Student: The target is the SUKH-3 immunity protein of a toxin-antitoxin system from Actinophytocola xinjiangensis: MSGRLAIMPKSYSATLQKLCIMGTRWMMTERLAVRALLEANWSPDRRVDIVEDLNAFRIDGFPVFPVVVDFLQRYSGIVIHFDRAGYRDVLSFSGKGAGGAIEADRVEIYSRRAGVLLAPVGEAYGGHLILMIGEDGSWYGGYDNEFGSLGGNFLDALENLILVEGFVQRL

The starting binder is a nanobody, numbered sequentially along its chain: QVQLAESGGGLVQPGGSLRLSCSASGGDVIIYVMGWYRQAPGKQRELVASIFLGFGGLTNYADSVKGRFTISRDNVEKRVYLEMNNLKPEDTAVYYCNAKSSSVSYWGQGTQVTVSS

Predicted starting complex, target first:
């Protein structure tokens, strides 16, 4: 075994020292999307109150389905900072925020083009790209008449957005 | 403050080509989208083409110009080009460069494109 682990103060138990060192190495070897989430203070057991998101969806006329509820409970309120083209940019997730940034009629048009029910859950690139989750867990982005898939799941879509790779498929 | 510099307009015969250029300078803000709008006499200003300056260069075109116009960007600078091919008299207009930050748009002074025999 050629790797060397960092030495922790003696006041730590060997188990705590191992978990701390492994946690650091775990972050360094995790895929980009997971590292970005952890840097934004997200954790796998995160749960947040989404009453405001669901109220906004009801008022604005957006659909509520199990996939979007689960997503919002885990991720609503997360802001991810990343570097692109020499600037510090952000991705944000919020049902209330994203829903307030796009009309329900526009999302209905996108849903018909995708063939799956969509709900707005995030914003990217200064709010110009609206991020949507489908009831099948797939991900989409919309900018006026431009619409396309971002990935089949959240982590793939998030990585695509951070790397600024564009639509997987224009729809 | 963000300033936009357009160039490349002029007079051309039907079926001809022109290339417009626009650069953004100044300001301490991220420019996310650049593009071109046009306004013919007596008409409202309309989108011609836009491009994200990131996100794989996602483009948007008016239906009337699809297949004839191509928007592109410089890899390094806030600069965009509009290649206009197979120009028609109905393309005659003042073409305005547009740049968008998060919620603010910036406009150029406009450059005249005239397509006439």
């Amino acid at each position: 075994m050629s790797g060397r682990l960092a030495i922790m103060p003696k006041s730590y138990s060997a188990t705590l020292q191992k978990l701390c060192i492994m946690g650091t190495r775990w972050m360094m070897t995790e895929r980009l999307a997971v590292r970005a989430l952890l840097e934004a203070n997200w954790s796998p057991d995160r749960r947040v109150d989404i009453v405001e998101d669901l109220n906004a969806f009801r008022i604005d006329g957006f659909p509520v389905f199990p996939v979007v509820v689960d997503f919002l409970q885990r991720y609503s309120g997360i802001v991810i900072h990343f570097d692109r083209a020499g600037y510090r940019d952000v991705l944000s997730f919020s049902g209330k925020g994203a829903g307030g940034a796009i009309e329900a009629d526009r999302v209905e048009i996108y849903s018909r083009r995708a063939g799956v029910l969509l709900a707005p859950v995030g914003e990217a690139y200064g709010g110009h790209l609206i991020l949507m989750i489908g009831e099948d867990g797939s991900w989409y982005g919309g900018y006026d008449n431009e619409f396309g898939s971002l990935g089949g799941n959240f982590l793939d879509a998030l990585e695509n957005l951070i790397l600024v790779e564009g639509f997987v498929q224009r729809l | 403050q963000v300033q936009l510099a357009e160039s490349g307009g002029g007079l051309v015969q039907p079926g001809g080509s022109l290339r417009l250029s626009c650069s953004a300078s100044g300001g301490d803000v991220i420019i996310y989208v650049m593009g071109w709008y046009r306004q013919a006499p007596g008409k409202q200003r309309e989108l011609v083409a836009s491009i994200f300056l990131g996100f794989g260069g996602l483009t948007n075109y008016a239906d009337s110009v699809k297949g004839r116009f191509t928007i592109s960007r410089d890899n390094v600078e806030k600069r965009v080009y509009l290649e206009m091919n197979n120009l028609k008299p109905e393309d005659t207009a003042v073409y305005y460069c547009n740049a968008k930050s998060s919620s603010v748009s910036y406009w150029g002074q406009g450059t005249q494109v005239t397509v006439s025999s």

What does the site look like?

Tutor: The target's strands supply Arg84, Tyr87, Asp89, His128, Leu129, Tyr143 and Glu146, and its loops add Tyr125, Gly126, Val164 and Phe167. The nanobody meets them mainly with CDR1 and CDR2, while Ser101 in CDR3 makes a backbone hydrogen bond to His128. All structures and rankings here are predictions, with no measured affinities behind them.

Student: The first round mutates the nanobody with Y32W in CDR1 and T59Y in CDR2. What happens?

Tutor: The pair ranks far lower than the start. The binder's Tyr32 lies against the target's Arg84, Tyr125, Gly126 and His128 and hydrogen-bonds to Asp89, whereas Thr59 only grazes the target. The variant has no reliable pose, and we cannot separate the two mutations.

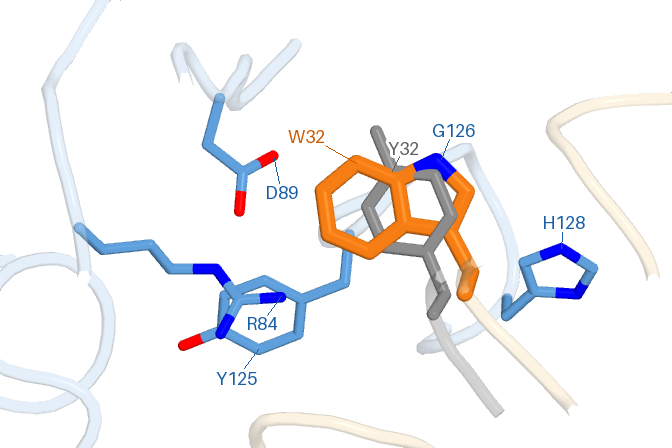
Y32W is shown near Asp89, Tyr125 and His128, with the old side chain gray, the new one orange and target residues blue. Only one of the repeated predictions is pictured each time, with dashes for its possible hydrogen bonds; the description keeps to bonds found in a majority of the models.

Student: What about F55Y, in CDR2?

Tutor: It ranks far lower, with no dependable pose. Phe55 occupies a largely hydrophobic patch of the target that includes Tyr125, Leu129, Leu150, Val164 and Phe167. Burying a hydroxyl there may be costly.

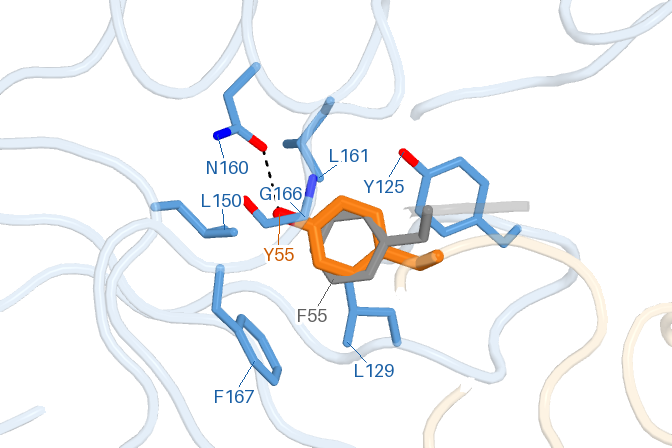
F55Y is shown among the target's Tyr125, Leu129, Leu150 and Phe167.

Student: And V33L in CDR1 with G56Q in CDR2?

Tutor: Again far lower. Val33 rests on the target's Tyr143, and Gly56 skims the loop from Val164 to Gly166. Either larger side chain might crowd the interface, but no convincing complex emerges to tell us.

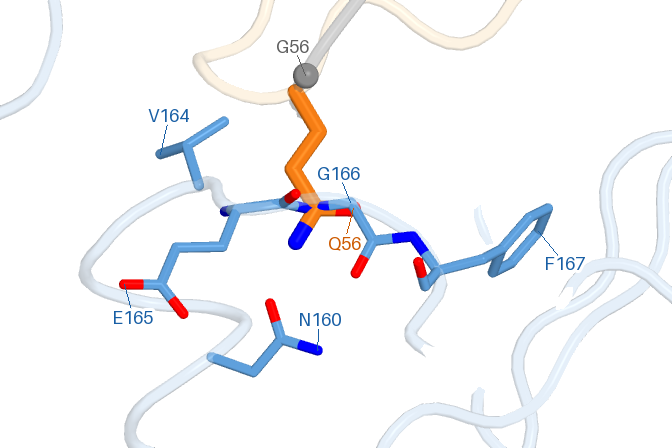
G56Q, laid onto the earlier design's pose, is shown near the target's Val164, Glu165 and Gly166.

Student: How does V33I do?

Tutor: It ranks higher and becomes the best design so far. Ile33 keeps the target's Tyr143 and also reaches His128, although a few contacts elsewhere lapse. Isoleucine retains valine's branching near the backbone and adds one carbon, which plausibly fills a small gap.

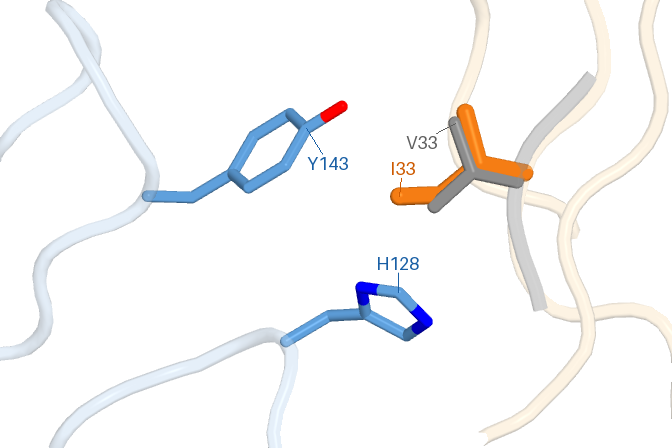
V33I is shown beside the target's His128 and Tyr143.

Student: Suppose F55Y goes onto that design.

Tutor: The result ranks far lower. Tyr55 keeps the phenylalanine's contacts, adds the target's Leu161 and hydrogen-bonds to Asn160, while the binder's Leu53 loses a backbone hydrogen bond to Arg84. The contacts alone hardly explain the drop, but perhaps the new bond cannot repay stripping water from the hydroxyl.

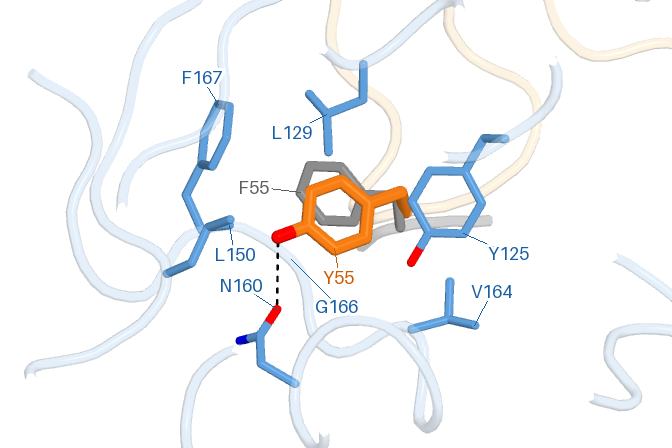
F55Y is shown with the target's Leu129, Asn160, Val164 and Phe167.

Student: What do F52L and G54P do together in CDR2?

Tutor: They rank about level with the best design so far, so neither is kept. Leu52 holds the target's His128 and Tyr143 but loses Tyr125. Pro54 meets Tyr125 and Arg84, where glycine makes little contact, so a gain may be offsetting a loss.

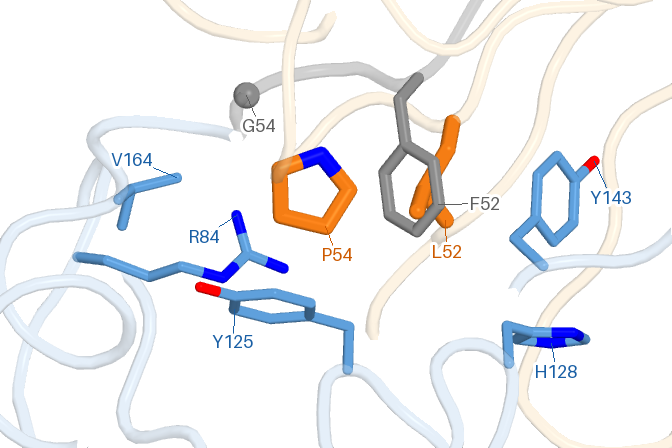
F52L and G54P are shown near the target's Arg84, Tyr125, His128 and Tyr143.

Student: And G56F with L58T, in the same loop?

Tutor: That variant ranks far lower and has no trustworthy pose. It puts a ring where Gly56 passes the target's Val164 loop, and shortens Leu58, which lies against Tyr143, Glu146 and Phe167. Crowding or lost hydrophobic contact could be responsible.

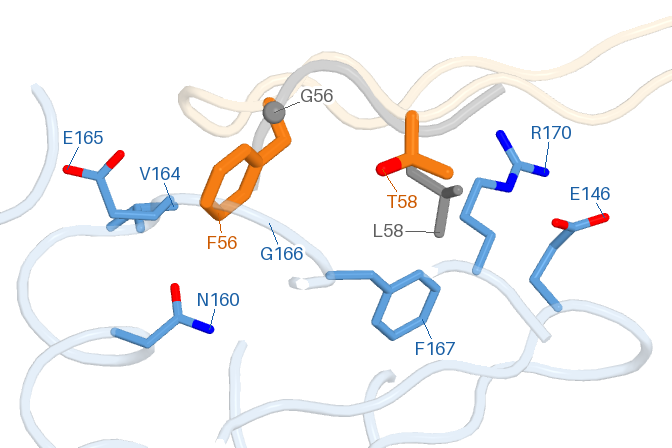
G56F and L58T, laid onto the earlier design's pose, are shown near the target's Glu146, Val164 and Phe167.

Student: What does F52L do alone?

Tutor: On its own it ranks far lower. Phe52 spans the target's Tyr125, His128 and Tyr143, but here Leu52 reaches only Tyr125. A flat ring seems to bridge these aromatics better, though leucine is tolerated alongside Pro54.

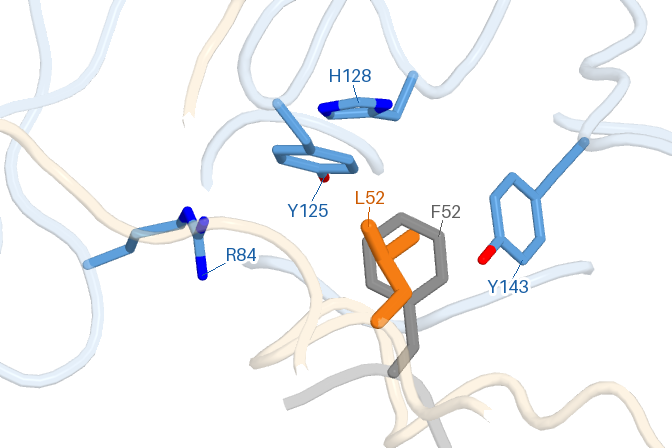
F52L is shown among the target's Tyr125, His128 and Tyr143.

Student: And G54P alone?

Tutor: This one ranks higher and joins V33I in the best design so far. Pro54 settles against the target's Tyr125, and the binder's Tyr32 gains a hydrogen bond to the Gly126 backbone. Proline offers a nonpolar ring and may steady CDR2, apparently outweighing the loss of the binder's Leu53 bond to Arg84 and its Lys100 contact with His128.

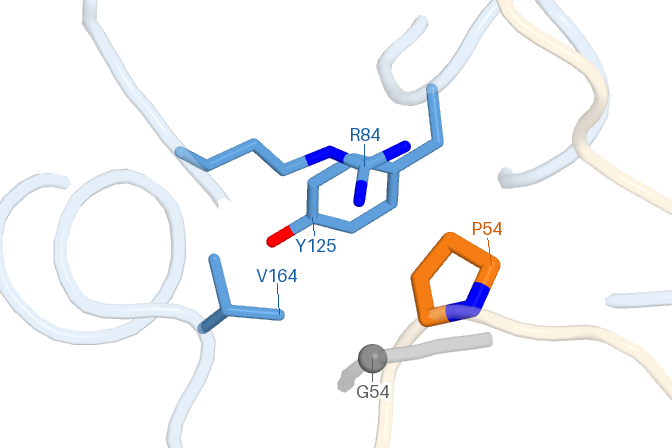
G54P is shown near the target's Arg84, Tyr125 and Val164.

Student: How does a round with S50K and T59N, both in CDR2, turn out?

Tutor: The pair ranks higher, and both are carried forward. Ser50 only brushes the target's Tyr143, whereas Lys50 forms a salt bridge with Asp144. Asn59, like threonine, scarcely meets Glu146. The binder's Pro54 also picks up Arg84 and its Gly57 backbone bonds to Arg170, while Phe55 loses Leu150. The charge pairing is an attractive explanation, but this round isolates neither mutation.

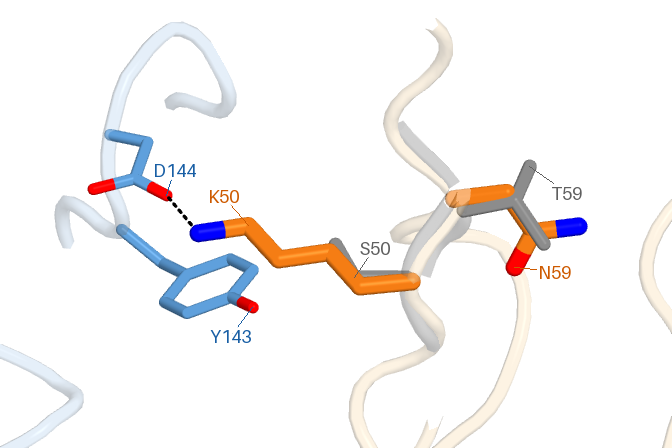
S50K and T59N are shown with the target's Tyr143 and Asp144.

Student: What if K50P follows?

Tutor: It ranks lower, so lysine stays. Pro50 makes no lasting contact, removing the salt bridge to the target's Asp144, and the binder's Leu58 loses Phe167. That supports a role for the charge, although proline could also disturb the backbone.

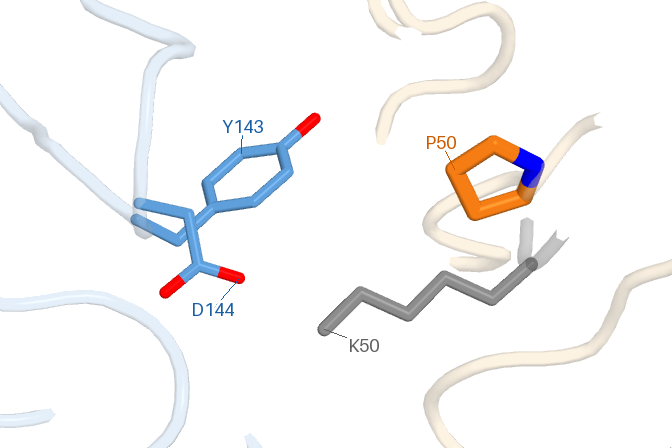
K50P is shown near the target's Tyr143 and Asp144.

Student: How about I30T, in CDR1?

Tutor: That ranks lower than the best design so far. Ile30 touches the target's Tyr87 and Asp89, while Thr30 keeps only Tyr87. The smaller, more polar side chain probably covers this strand less well.

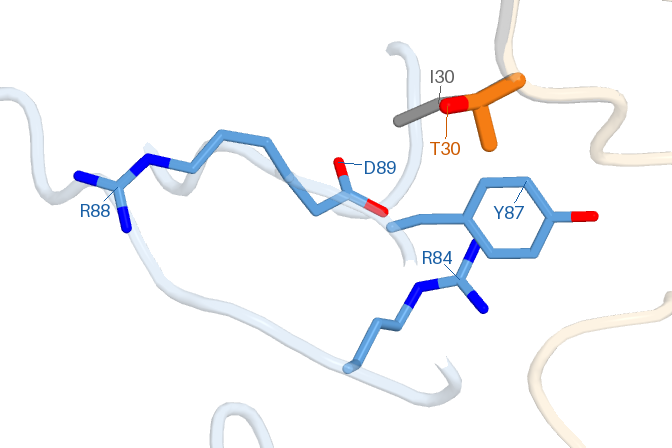
I30T is shown beside the target's Tyr87 and Asp89.

Student: And I33N combined with F52Y?

Tutor: Together they rank far lower, with no credible pose. Ile33 and Phe52 both lean on the target's Tyr143, with His128 and Tyr125 as their other respective partners. Each mutation adds polarity to that cluster, and either could be the cause.

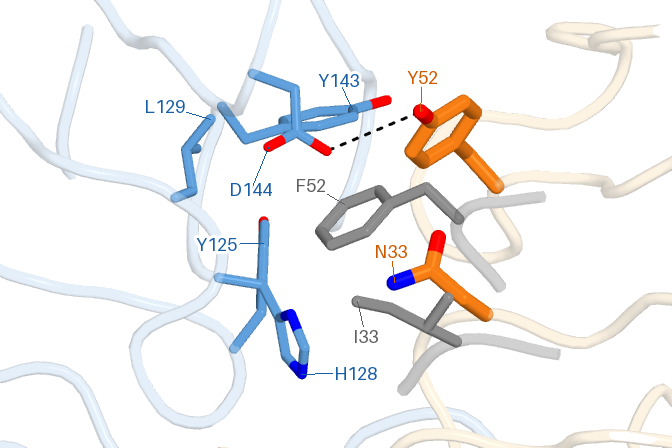
I33N and F52Y are shown near the target's Tyr125, His128 and Tyr143.

Student: What does I33T give?

Tutor: A design that ranks far lower. Thr33 hydrogen-bonds to the target's His128 and Tyr143, the very rings isoleucine rests against, and other binder residues even gain contacts. Since threonine is close to valine in shape, I infer that this spot prefers a nonpolar surface to buried hydrogen bonds.

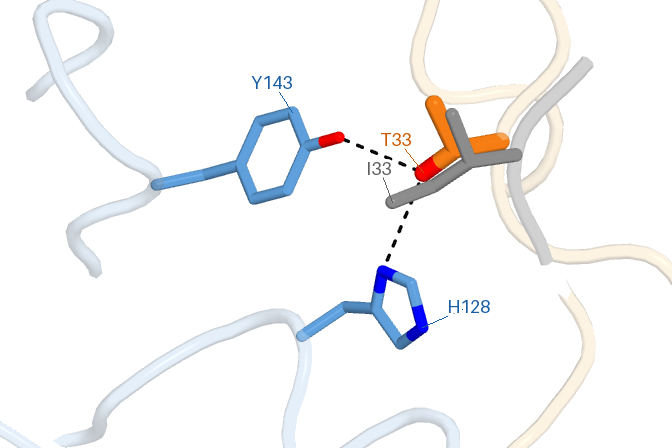
I33T is shown beside the target's His128 and Tyr143.

Student: And Y32W by itself?

Tutor: It ranks far lower, and its placement is uncertain. Tyr32 fits against the target's Tyr125 and His128 while hydrogen-bonding to Asp89 and the Gly126 backbone. Tryptophan is bulkier and lacks the hydroxyl, so it probably cannot reproduce that fit.

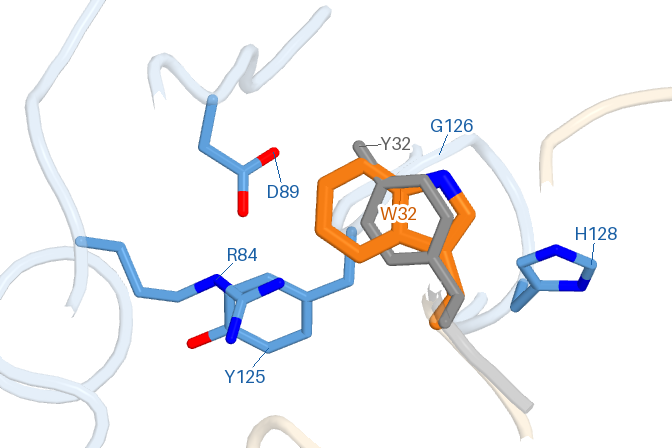
Y32W is shown with the target's Asp89, Tyr125, Gly126 and His128.

Student: Which design is best overall?

Tutor: The one carrying V33I, S50K, G54P and T59N, which ranks far higher than the start and has a confidently predicted interface. Its sequence is: QVQLAESGGGLVQPGGSLRLSCSASGGDVIIYIMGWYRQAPGKQRELVAKIFLPFGGLNNYADSVKGRFTISRDNVEKRVYLEMNNLKPEDTAVYYCNAKSSSVSYWGQGTQVTVSS

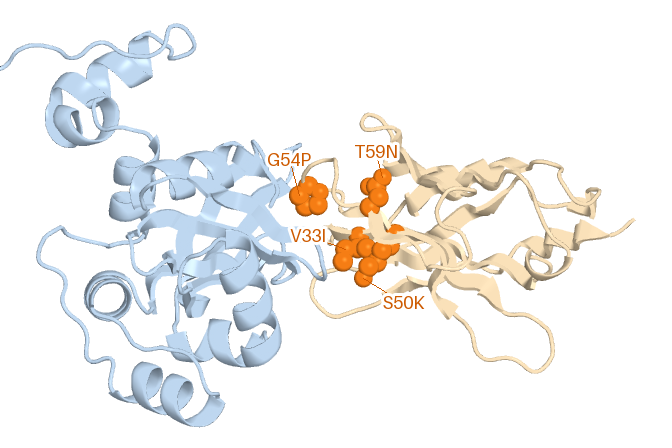
The final complex shows the target in pale blue, the binder in pale orange and the side chains that differ from the start as orange spheres.

Student: So what does this target want from a binder?

Tutor: The predictions favor close, mostly nonpolar contact around its Tyr125, His128 and Tyr143. On the binder, that means isoleucine at 33, phenylalanine at 52 and proline at 54, with Phe55 against the target's Tyr125 and Val164 and Ile30 against Tyr87. Polar groups suit particular partners: the binder's Tyr32 with Asp89 and Gly126, and its Lys50 with Asp144.

They disfavor tryptophan at 32, proline at 50, threonine at 30 or 33, tyrosine at 55, and leucine at 52 without Pro54. Keeping Gly56 and Leu58 is prudent, though their replacements appear only in pairs. At 33 and 55, a new hydrogen bond is no substitute for a well-fitting hydrophobic side chain in these predictions.